Designing an antibody Fv against a DUF930 protein

The target is a DUF930 domain-containing protein from Chelatococcus reniformis: MIRMAVLAMGVTLLGVAQAAAESHLDHVLKRLEPDSRFNQVCDMAAMAAIGKSEAGLRPDRAMLDAAGPVKRVGDTATGEGAVIRSKGHWYGLSFVCETTPDRMRVRSFDYKLLGEIPQSKWEELGLWR

The starting Fv is: VH: EVKLEESGGGLVQPGGSMKLSCVASGFHFSNSFMNWVRQSPEKGLDWVAEIEMDLYDYVTHYAESVKGRFTISRDDSKNSVYLQMNNLRPEDTGIYYCTPPIVAFRYWGQGTLVTVSA VL: DVVMTQTPLSLPVSLGDQASISCRSSQSVLDKYGNNYLHWFLQKPGQSPKLLIYKASNRASGVPERFSGSGSGTDFTLKISRVEAEDLGVYFCSQDYQLPITFGGGTKLEIK

Numbering is sequential along each chain. Antibody residues are marked VH or VL, and unmarked residues are the target's. The site spans strands E98–T99 and R107–D110, the loop between them, loop residues G74 and D75, and helical residues including P34, R37, A45, A48, A49 and K52.

All structures and binding outcomes here are computed, not measured. Each variant is compared with its parent sequence, the best design so far.

What happens with VH N to Y at position 31, VH P to L at 101 and VL Y to L at 97?

Prediction: The variant is expected to bind far more weakly and is dropped. VH Y31 keeps the backbone bond with F109 and adds contacts with A48 and K52, while both leucines retain their predecessors' partners. Nearby, VH H28 loses a backbone bond to D110 and VH S32 leaves S108, suggesting a disturbed fit along the strand.

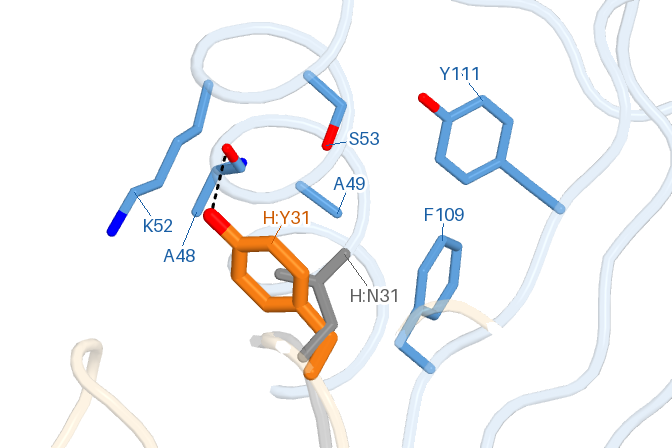
VH N to Y at 31 near A48, K52 and F109, with the old side chain gray, the new orange and target residues blue. Dashes in these pictures mark polar contacts in a single prediction; the text goes by what most predictions agree on, which may be fewer bonds.

How does VH F to E at position 33 fare?

Prediction: Computed binding is reduced, so phenylalanine stays. Its ring lies against R105, V106 and R107. Glutamate keeps only R107, and a new salt bridge there apparently cannot replace the broader packing.

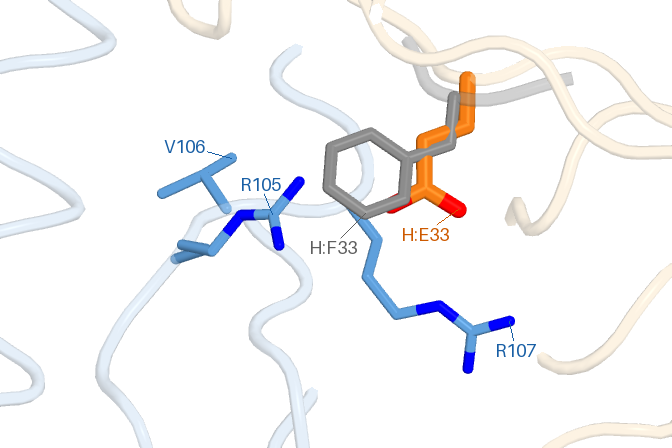
VH F to E at 33, beside R105, V106 and R107.

What about VH V to R at position 103?

Prediction: The variant is predicted to bind more tightly and becomes the parent sequence. Valine only grazes E98, whereas arginine hydrogen-bonds to it through its own backbone. VL K55 also gains a salt bridge to D75, and VL D31 no longer crowds that like charge, so the benefit may be partly indirect.

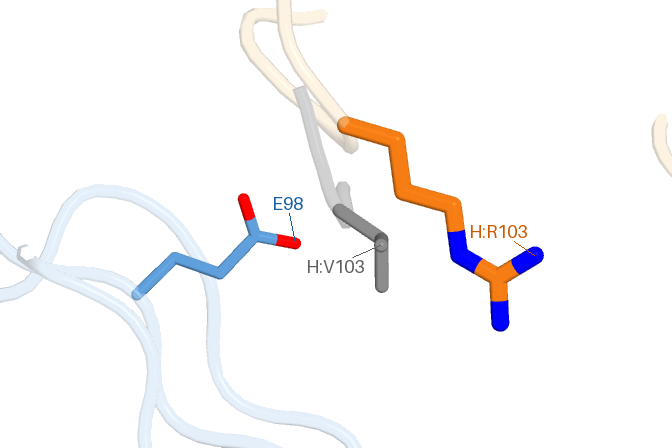
VH V to R at 103, beside E98.

What follows from VH N to P at position 31, S to D at 32 and Y to H at 56?

Prediction: Modelled binding is greatly reduced, and the parent sequence stands. No reliable complex emerges, so the new contacts are unknown. Proline lacks an amide hydrogen and might disrupt VH N31's backbone pairing with F109, but either other substitution could contribute.

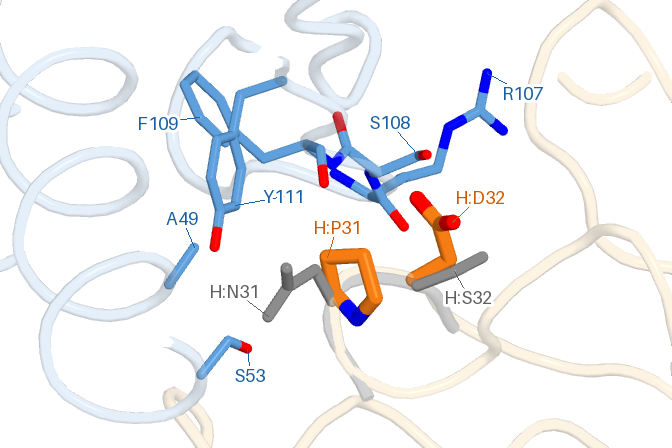
VH N to P at 31 and S to D at 32, laid onto the earlier pose near S108 and F109.

How about VH D to N at position 54, VH Y to E at 56 and VL Y to S at 33?

Prediction: The set is predicted to be severely damaging and is discarded. VH N54 trades a salt bridge with K52 for a backbone hydrogen bond. VH E56 loses tyrosine's hold on R105 and V106, and VL S33 scarcely reaches P34 and R103. Removing both rings probably costs packing.

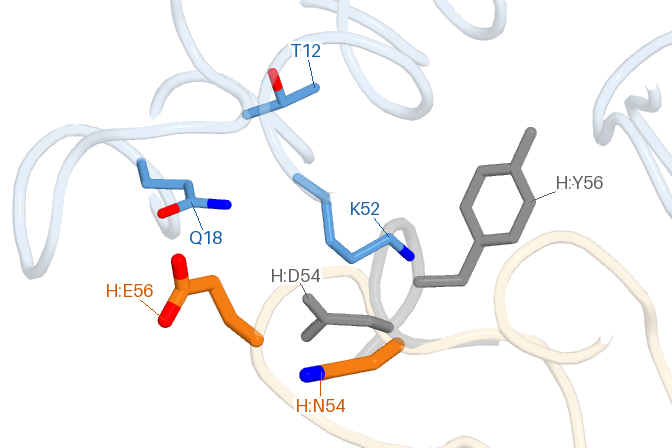
VH Y to E at 56 and D to N at 54 with T12, Q18 and K52, the old binder laid onto the new pose.

What do VH H to S at position 28 and VL D to N at 31 do?

Prediction: Computed binding is improved, and both carry forward. VH S28 still touches D110 but gives up histidine's hydrogen bond to it and contact with Y111. Where VL D31 only brushes P101, VL N31 hydrogen-bonds to that residue's backbone and to D75. An amide can donate bonds that a carboxylate cannot, a plausible benefit, though neither substitution is tested alone.

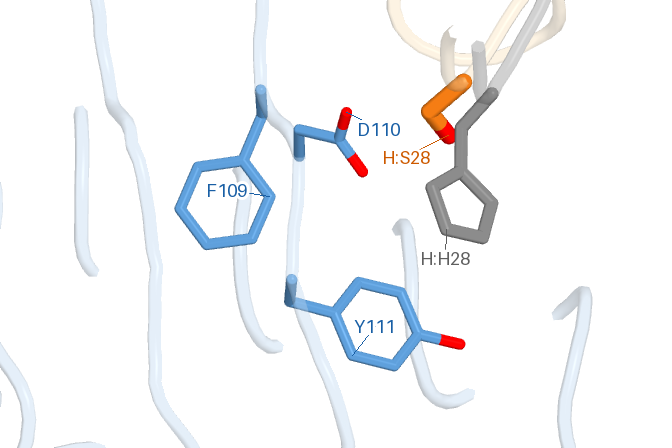
VH H to S at 28, beside D110 and Y111.

What comes of VH S to V at position 32, D to E at 54 and P to A at 101?

Prediction: The trio is predicted to be advantageous and joins the parent sequence. VH V32 and VH A101 keep the contacts with S108 and R107, respectively. VH D54 by now hardly reaches K52, while the longer glutamate forms a salt bridge, and VH Y58 gains a hydrogen bond to the same lysine. Reach may matter, but the credit cannot be divided.

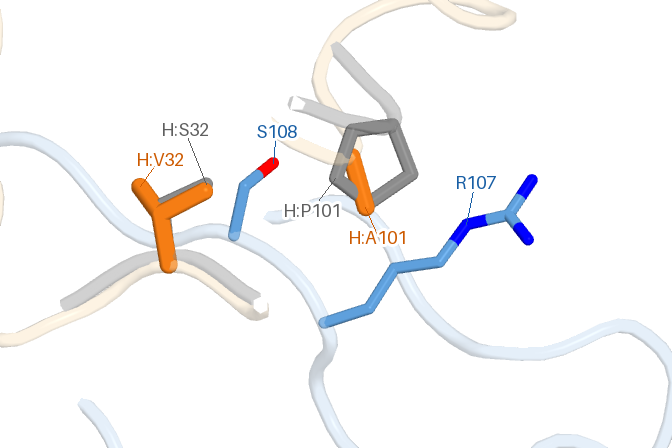
VH P to A at 101 and S to V at 32, beside R107 and S108.

What if the substitution is VH F to H at position 33?

Prediction: This variant is expected to bind more weakly and is set aside. Histidine preserves the backbone pairing and packing with R107 but, like glutamate, loses R105 and V106. A smaller, more polar ring seems insufficient.

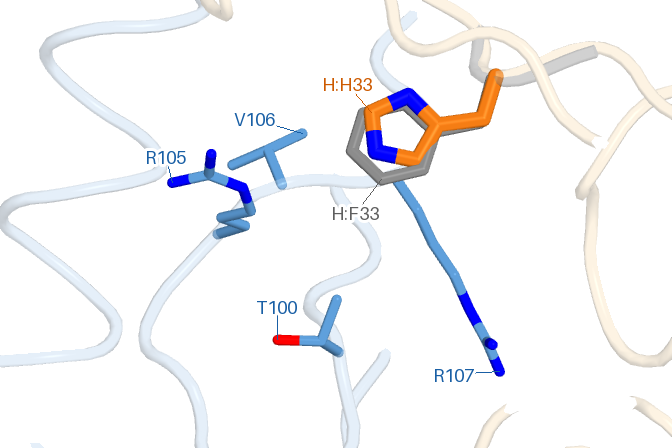
VH F to H at 33, beside R105, V106 and R107.

How do VH F to L at position 27 and Y to D at 56 fare?

Prediction: Modelled binding is reduced, and neither is kept. VH L27 loses only a faint touch on D110. VH D56 forms a salt bridge with R105 but abandons V106, while VH E52 and VH F33 lose their R105 contacts. The new charge pair appears to displace existing interactions.

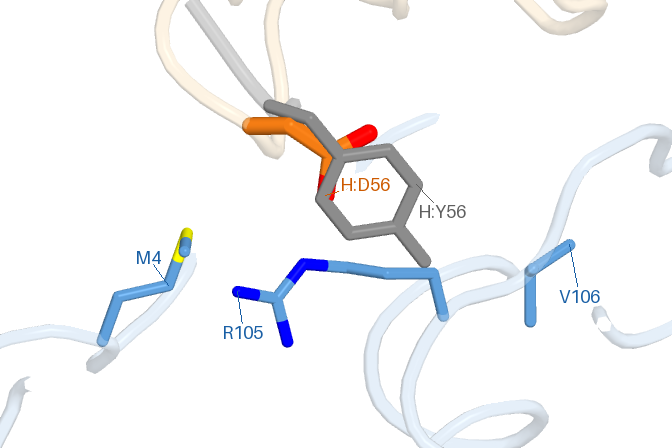
VH Y to D at 56, beside R105 and V106.

What about VH F to L at position 33, VH Y to F at 56 and VL Y to W at 37?

Prediction: The variant is predicted to bind far more weakly and is dropped. VL W37 keeps the D75 hydrogen bond and packs more widely. However, VH L33 loses R105 and V106, and VH F56, lacking the hydroxyl, loses the bond to V106's backbone. Those losses may outweigh the added packing.

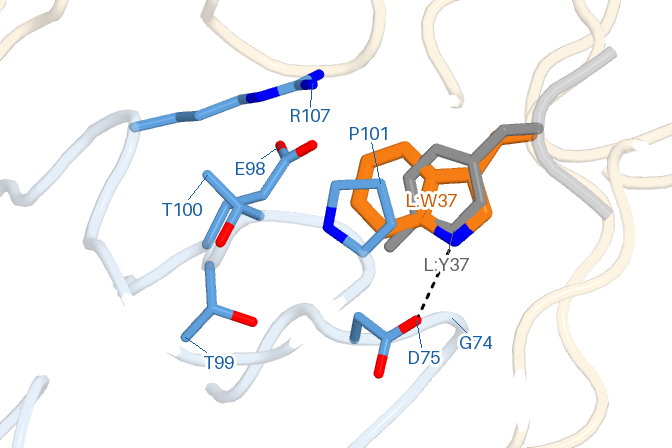
VL Y to W at 37, near D75, T100 and P101.

What does VH F to M at position 27 do?

Prediction: Computed binding is essentially unchanged, and the parent sequence is retained. Phenylalanine only skims D110 and methionine makes no lasting contact, consistent with a peripheral position.

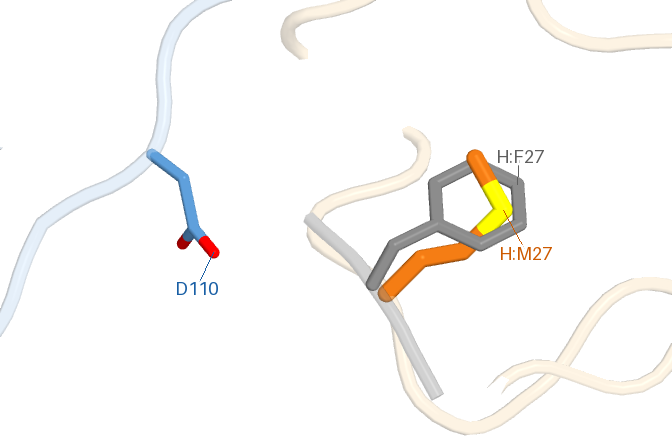
VH F to M at 27, beside D110.

What happens with VH F to K at position 27, VH E to W at 54 and VL N to T at 31?

Prediction: The combination is predicted to be damaging and is not kept. VH K27 gains a salt bridge to D110, but VH W54 replaces the K52 salt bridge with packing against A48 and K52. VL T31 touches P101 without asparagine's hydrogen bonds. The lost polar pairings probably count for more.

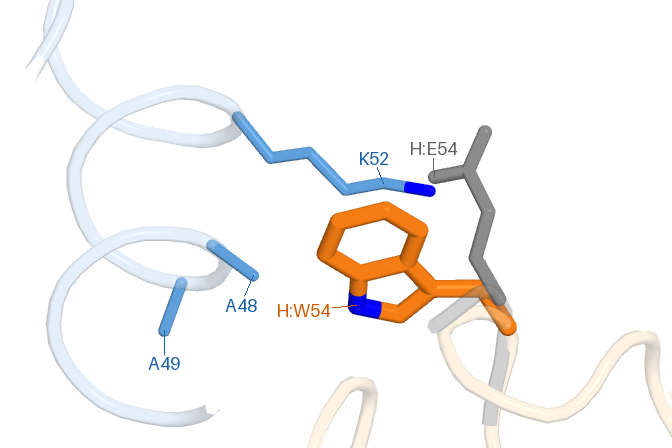
VH E to W at 54, beside A48, A49 and K52.

How about VH L to I at position 55, VL N to Y at 31 and VL Y to W at 33?

Prediction: Modelled binding is reduced, so the parent sequence stands. VH I55 scarcely meets A45 and A48, where leucine rests. Both new VL rings find packing, but VL Y31 loses the hydrogen bonds to D75 and P101, and VL W33 the one to R37. Bulk seems a poor exchange for those bonds.

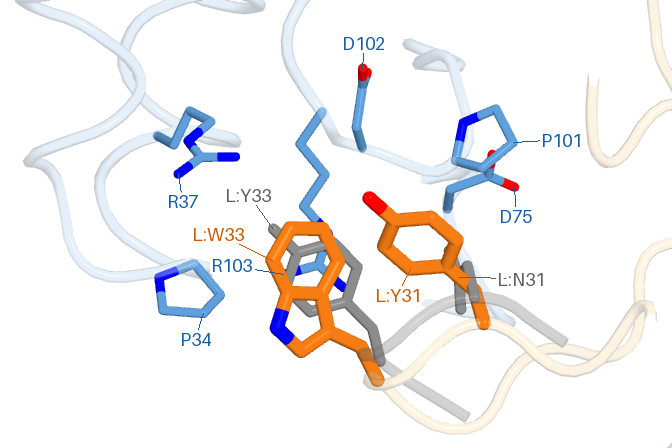
VL Y to W at 33 and N to Y at 31, near R37, D75 and P101.

What follows from VH F to Q at position 33, VH L to V at 55 and VL Y to V at 37?

Prediction: The set is predicted to be severely damaging and is discarded. The original residues contact R105–R107, A45 and A48, and D75 and P101, respectively. All three patches may suffer, but no dependable pose is available to explain the result.

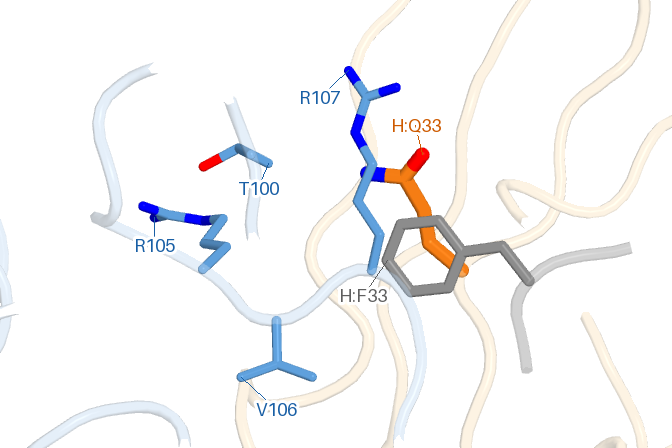
VH F to Q at 33, with R105, V106 and R107.

The best design carries VH S28, V32, E54, A101 and R103 with VL N31, and is predicted to bind far more tightly than the start, through a confidently modelled interface: VH: EVKLEESGGGLVQPGGSMKLSCVASGFSFSNVFMNWVRQSPEKGLDWVAEIEMELYDYVTHYAESVKGRFTISRDDSKNSVYLQMNNLRPEDTGIYYCTPAIRAFRYWGQGTLVTVSA VL: DVVMTQTPLSLPVSLGDQASISCRSSQSVLNKYGNNYLHWFLQKPGQSPKLLIYKASNRASGVPERFSGSGSGTDFTLKISRVEAEDLGVYFCSQDYQLPITFGGGTKLEIK

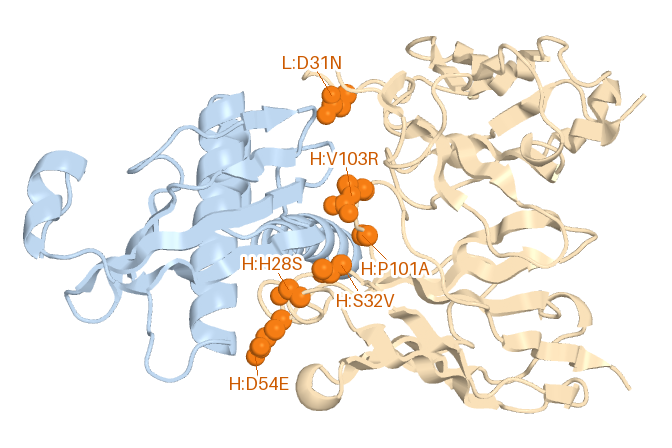
The final complex, target pale blue and binder pale orange, with substituted side chains as orange spheres.

What does this target want? The predictions favor backbone pairing from VH N31 and VH F33 to F109 and R107, with VH F33 and VH Y56 covering R105 and V106. Acids suit the surrounding positive charges: VH E52 meets R105, VH E54 meets K52 and VL D96 meets R107. VH L55 fits the helical alanines, and VH R103 bonds to E98 through its backbone. Hydrogen-bond donors at VL 31 and 37 suit D75, while VL Y33 offers R37 a hydroxyl.

The predictions argue against smaller or polar side chains at VH 33. Less certainly, because those substitutions come in groups, they also disfavor acids at VH 56, proline or tyrosine at VH 31, and trading established polar bonds for bulk.